Engineer: The target is a RelE/ParE family toxin from a Campylobacter toxin-antitoxin system.

Its sequence is: MNYEIIIDTKPNSFLKKLAKTTPKDFNKIDGFLKRLESIQEPLKLPNCTKLVAFSDNRYRWRLGNHRIIAIIAKNQIQIIHIAKRDEKTYG

The starting nanobody is: QVQLVESGGGLVQAGGSLRLSCAASGFISSIKEERWYRQAPGKEREWVAAINVGDGKTYYADSVKGRFTISRDNAKNTVYLQMNSLKPEDTAVYYCNVLVPAGDSYKVQYWGQGTQVTVSA

Analyst: The structures and outcomes we discuss are all computed predictions, not measurements.

Engineer: Numbering sequentially along each chain, the first mutant changes the binder's leucine 99 to isoleucine, tyrosine 106 to glutamine and lysine 107 to arginine, all in CDR3. Leu99 rests on target Ile6. Tyr106 lies against target Ile5, Ile7, Leu33 and Lys34 and hydrogen-bonds to Asp30. Lys107 forms a salt bridge with target Glu4 and backbone hydrogen bonds with Ile5 and Ile7. Is this mutant predicted to be the better binder?

Analyst: No, it is predicted to be far worse, with no reliable placement on the target. Losing the aromatic ring may matter, but the three mutations cannot be separated. The starting design remains the template, our best so far.

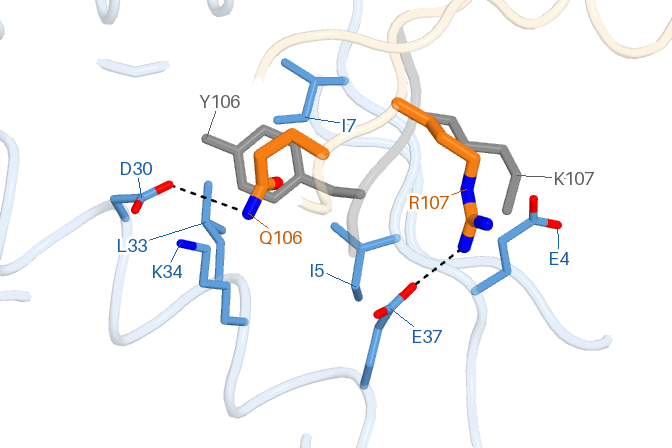
Tyrosine 106 to glutamine and lysine 107 to arginine, with old side chains gray, new ones orange and target residues, including Glu4, Ile5, Ile7 and Leu33, blue. Dashes in these pictures mark polar contacts in a single prediction; only those that persist from model to model count as bonds in the text.

Engineer: In CDR1, Arg35 only grazes target Ile6 and Gln76. Where does arginine 35 to serine land relative to the template?

Analyst: On par in predicted binding, so the template stays. Serine makes no lasting contact, and target Thr9 gains packing from binder Tyr110 while losing a backbone hydrogen bond with binder Gln109. The arginine seems to contribute little.

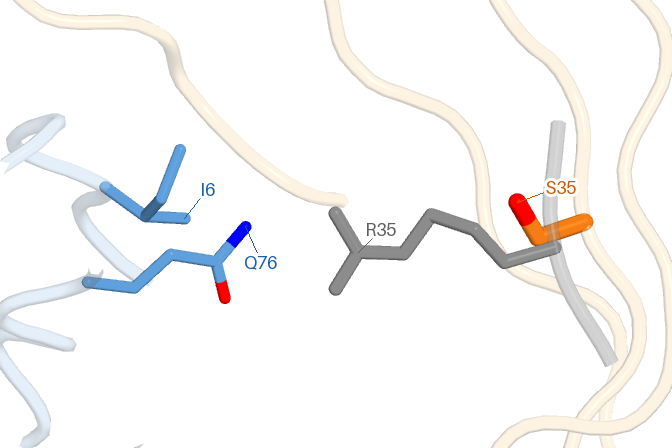
Arginine 35 to serine, with target Ile6 and Gln76.

Engineer: Binder Lys107 pairs with target Glu4. If we swap in lysine 107 to glutamate, does the binder hold on any differently?

Analyst: Yes, it is predicted to lose much of its hold, and no dependable bound arrangement emerges. Repulsion from Glu4 probably disrupts the pairing between CDR3 and the target strand.

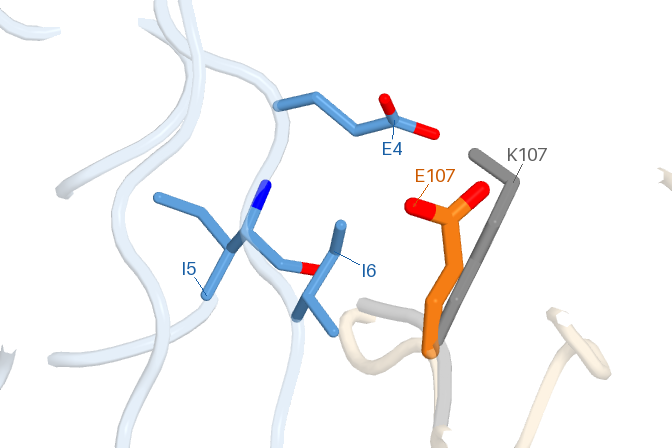
Lysine 107 to glutamate, laid onto the template's pose beside target Glu4, Ile5 and Ile6.

Engineer: At that same salt bridge, would you label lysine 107 to leucine a gain, a loss or neutral?

Analyst: Neutral for predicted binding, and lysine stays. Leucine leans on target Glu4 and preserves the backbone bonds to Ile5 and Ile7. In this template, that packing apparently makes up for the missing charge.

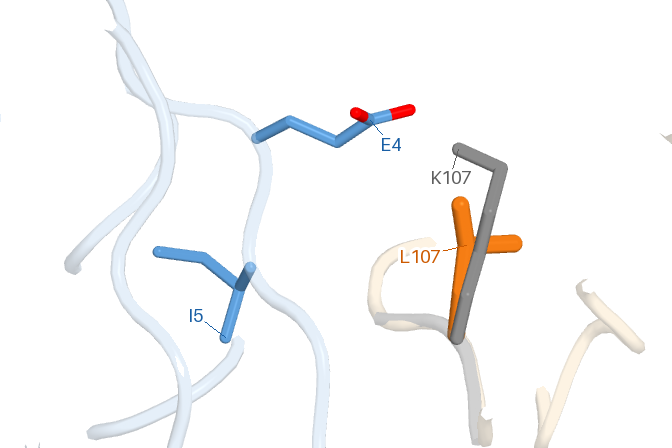
Lysine 107 to leucine, with target Glu4 and Ile5.

Engineer: Asp104 in CDR3 just brushes target Lys34. How would you characterise aspartate 104 to arginine?

Analyst: Predicted binding improves, and this becomes the template. Arginine reaches target Phe26 and Asp30, packing against both and forming a salt bridge with the latter. Binder Tyr110 now touches target Thr9, while binder Tyr106 and Gln109 lose their hydrogen bonds to target Asp30 and Thr9, respectively. A long, positive side chain near Asp30 plausibly outweighs those losses.

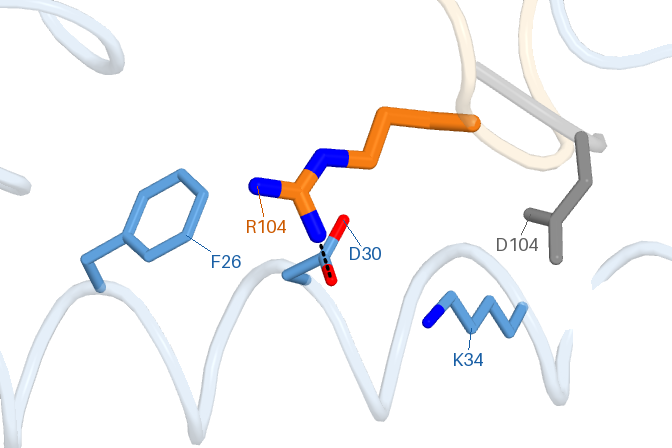
Aspartate 104 to arginine, with target Phe26, Asp30 and Lys34.

Engineer: Next are lysine 32 to alanine and glutamate 33 to arginine in CDR1, with glycine 103 to methionine in CDR3. Lys32 and Gly103 have no stable contacts, and Glu33 sits near the similarly charged target Glu4. Would this mutant be preferred?

Analyst: No, the template is predicted to bind better. Met103 meets target Lys16 and Phe26, but Ala32 and Arg33 find no steady partner. Binder Tyr106 regains its bond to target Asp30, while binder Val108 leaves target Ile7. The loop may be shifting, though no single mutation can be blamed.

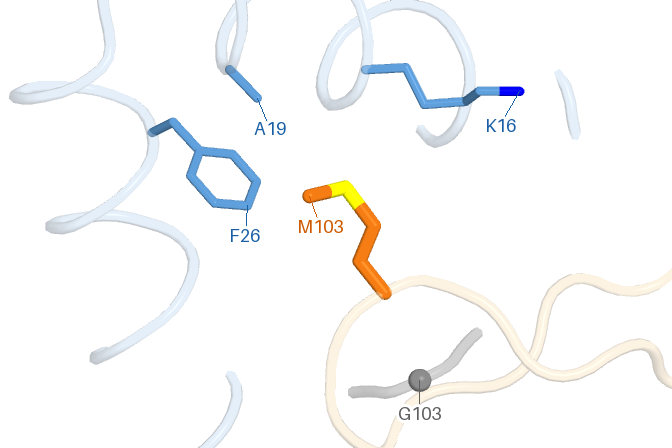
Glycine 103 to methionine, with target Lys16, Ala19 and Phe26.

Engineer: Take glutamate 33 to arginine alone, replacing the acid near target Glu4. Is that predicted to be the better binder?

Analyst: No, it is predicted to be worse. Arg33 does form a salt bridge with Glu4, so the contacts don't explain the result.

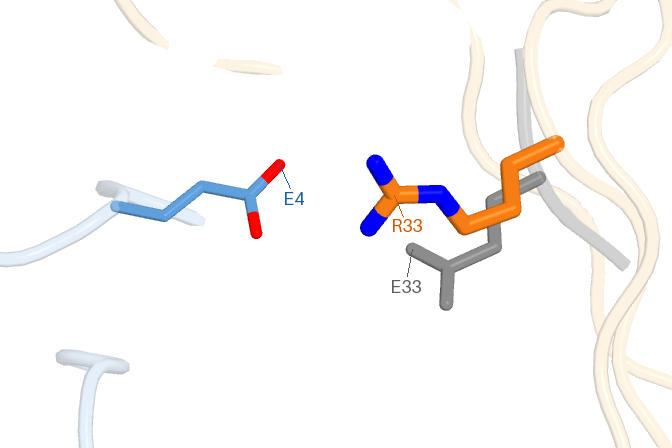
Glutamate 33 to arginine, with target Glu4.

Engineer: Now combine lysine 32 to alanine, glutamate 33 to arginine and, in CDR2, asparagine 52 to glutamate. Like Lys32, Asn52 has no regular target contact. Where does this mutant land?

Analyst: Above the template in predicted binding, so all three mutations carry forward. Arg33 pairs with target Glu4, Ala32 and Glu52 make no lasting contact, and binder Arg104 loses its packing on target Phe26. Since arginine alone does worse, one or both companions seem to help, perhaps by adjusting local charge or loop shape.

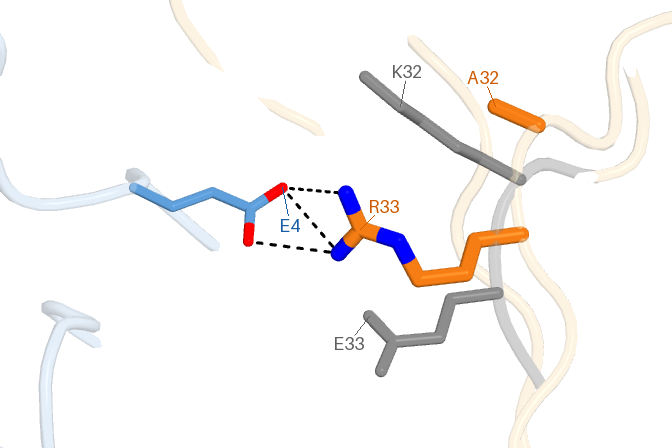
Glutamate 33 to arginine and lysine 32 to alanine, with target Glu4.

Engineer: Binder Gly103 still has no steady partner. With glycine 103 to methionine alone, does the binder hold on differently?

Analyst: Yes, its predicted hold weakens. Methionine again lies against target Lys16 and Phe26, but binder Ser105 and Val108 lose their packing on target Lys34 and Ile7, respectively. Glycine's small size or flexibility may let the rest of the loop settle.

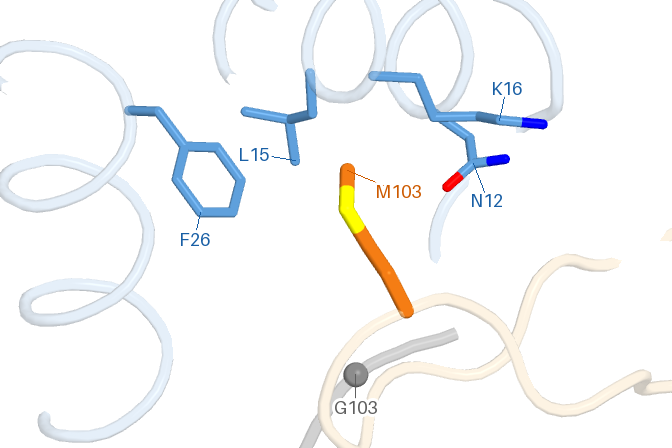
Glycine 103 to methionine, with target Asn12, Leu15, Lys16 and Phe26.

Engineer: Binder Glu34, in CDR1, makes no consistent target contact. Is glutamate 34 to aspartate a gain, a loss or neutral?

Analyst: A predicted gain, giving us a new template. Aspartate keeps the charge on a shorter side chain and also has no steady target partner. Any benefit is presumably indirect, as the contacts offer no explanation.

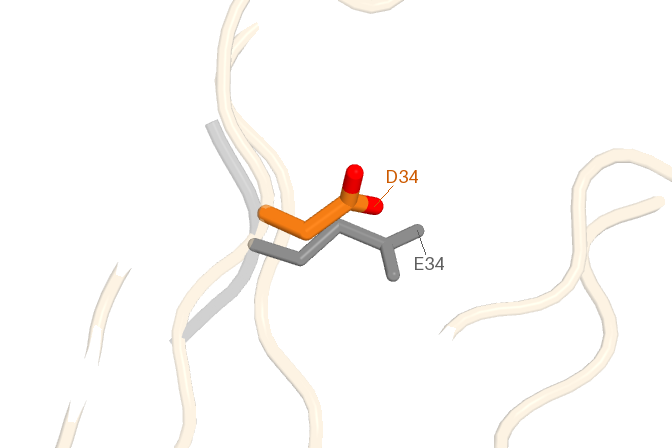
Glutamate 34 to aspartate, with no target residue close enough to be drawn.

Engineer: Ala102 in CDR3 lightly touches target Asn12. What is the binding outcome of alanine 102 to aspartate?

Analyst: Predicted binding is impaired. Yet aspartate forms a salt bridge with target Lys16, binder Arg104 returns to target Phe26, and binder Tyr106 bonds to target Asp30. These additions don't account for the decline, although stripping water from the new charge could be costly.

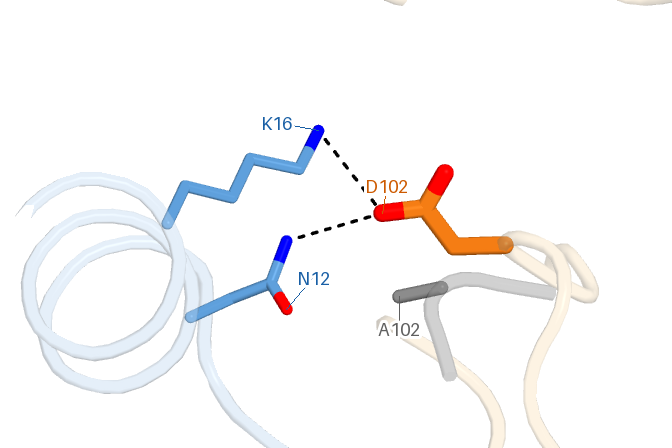
Alanine 102 to aspartate, with target Asn12 and Lys16.

Engineer: Binder Tyr106 now nestles among target Ile5, Ile7, Leu15 and Leu33. Would tyrosine 106 to leucine be preferred over the template?

Analyst: No, the template is expected to bind better. Of those partners, leucine keeps only Ile5, although binder Gln109 adds packing on target Asp8. Leucine is probably too small to span this hydrophobic patch between strand and helices.

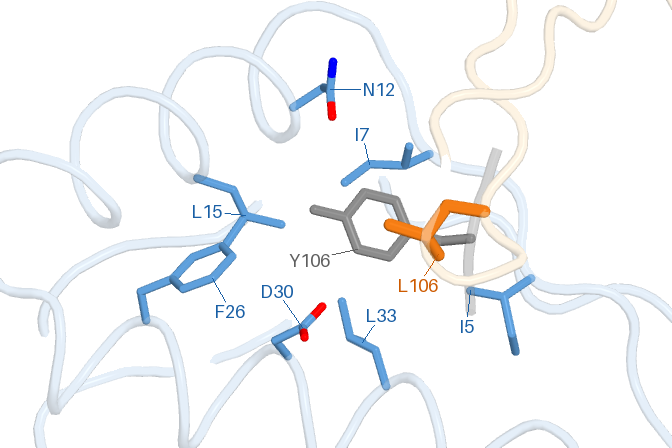
Tyrosine 106 to leucine, with target residues including Ile5, Ile7, Leu15 and Leu33.

Engineer: Ser105 in CDR3 rests against target Lys34 and hydrogen-bonds to its backbone. Is serine 105 to glycine predicted to bind better?

Analyst: No, it is predicted to bind worse. Glycine only skims target Ile5, Lys34 and Glu37, and binder Tyr106 trades packing on target Leu15 for a bond to Asp30. Serine likely anchors the loop to the helix and helps seat the neighbouring ring.

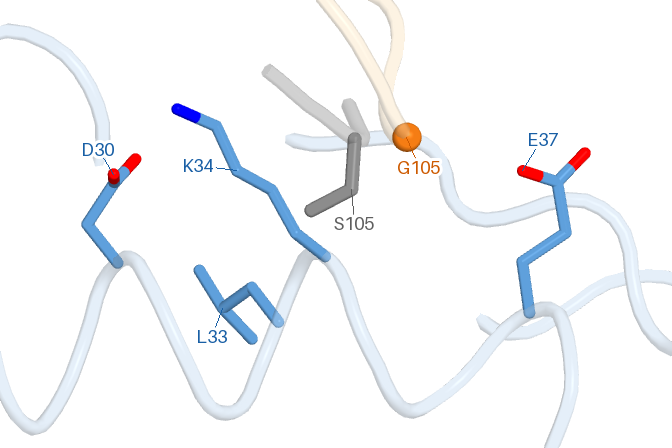
Serine 105 to glycine, with target Asp30, Leu33, Lys34 and Glu37.

Engineer: Gln109 in CDR3 touches target Ile6, pairs backbones with Ile7 and hydrogen-bonds to Asp8. Where does glutamine 109 to tyrosine land?

Analyst: Far below the template in the predictions, with no convincing docked position. A rigid ring may not fit where the slender amide lies along the strand and reaches Asp8.

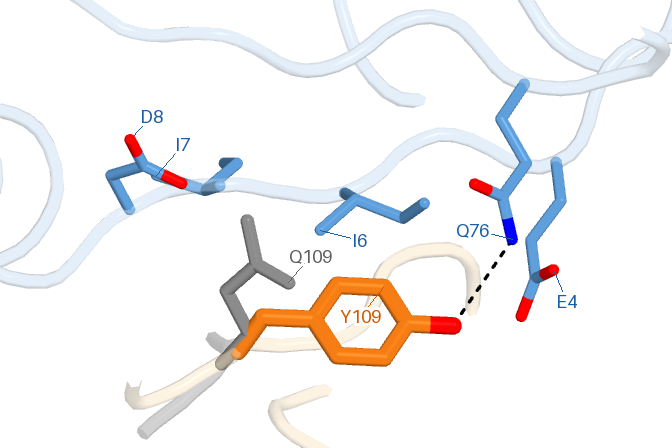
Glutamine 109 to tyrosine, with target residues including Ile6, Ile7 and Asp8.

Engineer: Binder Arg33 has its salt bridge to target Glu4. Does arginine 33 to serine change the binder's hold?

Analyst: Yes, the modelled hold is far weaker. Serine makes no stable contact. Binder Ser105 and Tyr106 lose packing on target Lys34 and Leu15, respectively, though Tyr106 and Gln109 add contacts with target Asp30 and Asp8. In this template, the salt bridge appears to steady the wider interface.

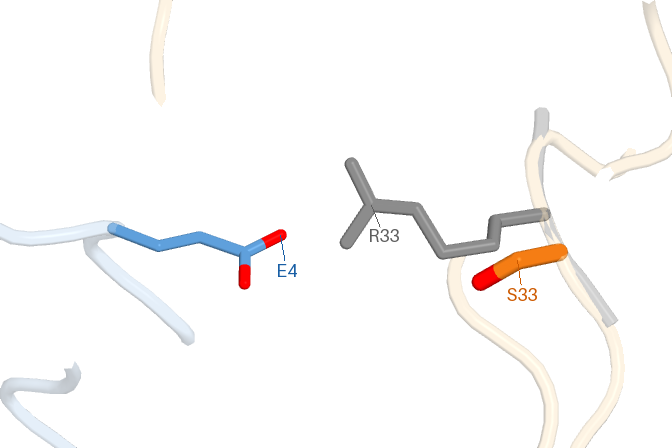
Arginine 33 to serine, with target Glu4.

Engineer: Arginine 33 to tyrosine replaces the same salt-bridging residue with an aromatic one. Gain, loss or neutral?

Analyst: A large predicted loss, and the binder cannot be placed with confidence. With both a small and a bulky neutral residue doing poorly, arginine's charge and reach probably matter here.

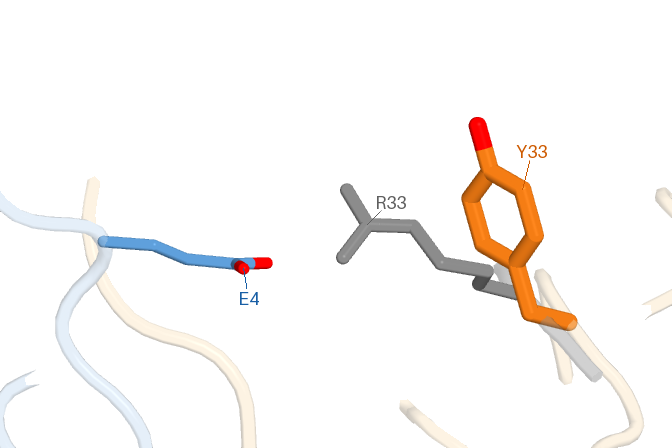
Arginine 33 to tyrosine, with target Glu4.

Engineer: Binder Lys107 still pairs with target Glu4 and the strand's backbone. How would you characterise lysine 107 to leucine on this template?

Analyst: Predicted binding is impaired this time. Leucine again touches Glu4 and keeps the backbone bonds, but binder Tyr106 leaves target Leu15 and bonds to Asp30. The same mutation is neutral in the starting design, so the value of this salt bridge seems to depend on its surroundings.

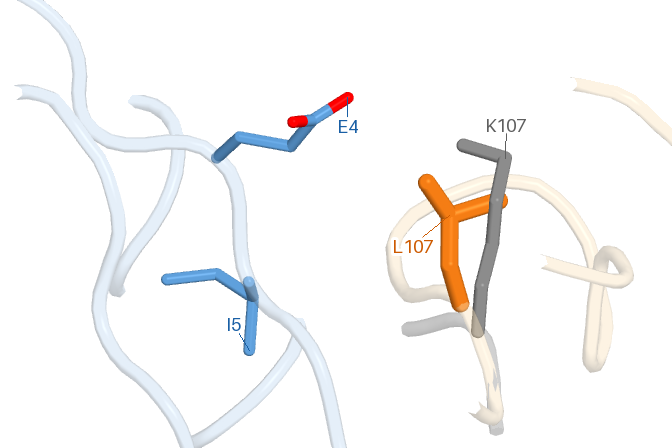
Lysine 107 to leucine, beside target Glu4 and Ile5.

Engineer: Tyr110 in CDR3 lies against target Thr9. Would tyrosine 110 to tryptophan be preferred?

Analyst: No, the template has the better predicted binding. Tryptophan still touches only Thr9, while binder Tyr106 again exchanges target Leu15 for Asp30. The larger ring may nudge the loop without finding a new partner.

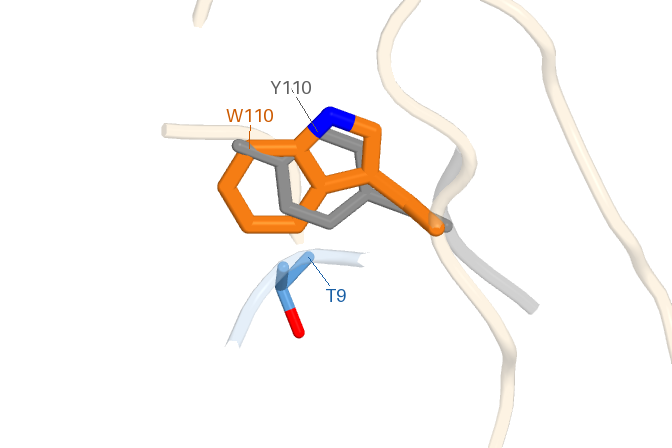
Tyrosine 110 to tryptophan, with target Thr9.

Engineer: Which design is best overall?

Analyst: The one carrying lysine 32 to alanine, glutamate 33 to arginine, glutamate 34 to aspartate, asparagine 52 to glutamate and aspartate 104 to arginine. It is predicted to bind far better than the start, with moderate confidence in its modelled interface.

Its sequence is: QVQLVESGGGLVQAGGSLRLSCAASGFISSIARDRWYRQAPGKEREWVAAIEVGDGKTYYADSVKGRFTISRDNAKNTVYLQMNSLKPEDTAVYYCNVLVPAGRSYKVQYWGQGTQVTVSA

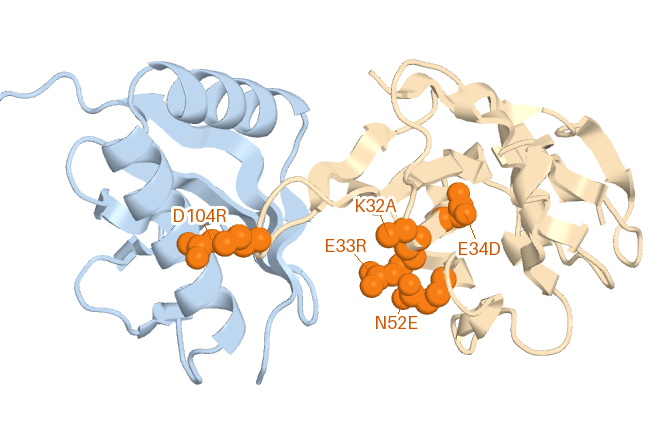
The whole final complex, with the target pale blue, the binder pale orange and side chains that differ from the start as orange spheres.

Engineer: What does this target want from a binder?

Analyst: The predictions favor a CDR3 that pairs with the backbone of target Ile5 and Ile7 through binder positions 107 and 109, flanked by packing from Leu99, Val108 and Tyr110. They favor tyrosine at 106 to cover the hydrophobic patch, serine at 105 to bond to the helix, and glutamine at 109 to reach target Asp8.

They also favor positive side chains facing the target's acids: Arg104 at Asp30, and Lys107 and Arg33 at Glu4. Arg33 pays off only alongside binder Ala32 and Glu52, and the shorter acid at binder position 34 helps without a direct contact.

They argue against an acid at binder position 102 or 107, extra bulk at 103, 109 or 110, smaller residues at 105 or 106, and neutral replacements for Arg33 or Lys107 once both engage Glu4. An added contact alone is no assurance of better predicted binding.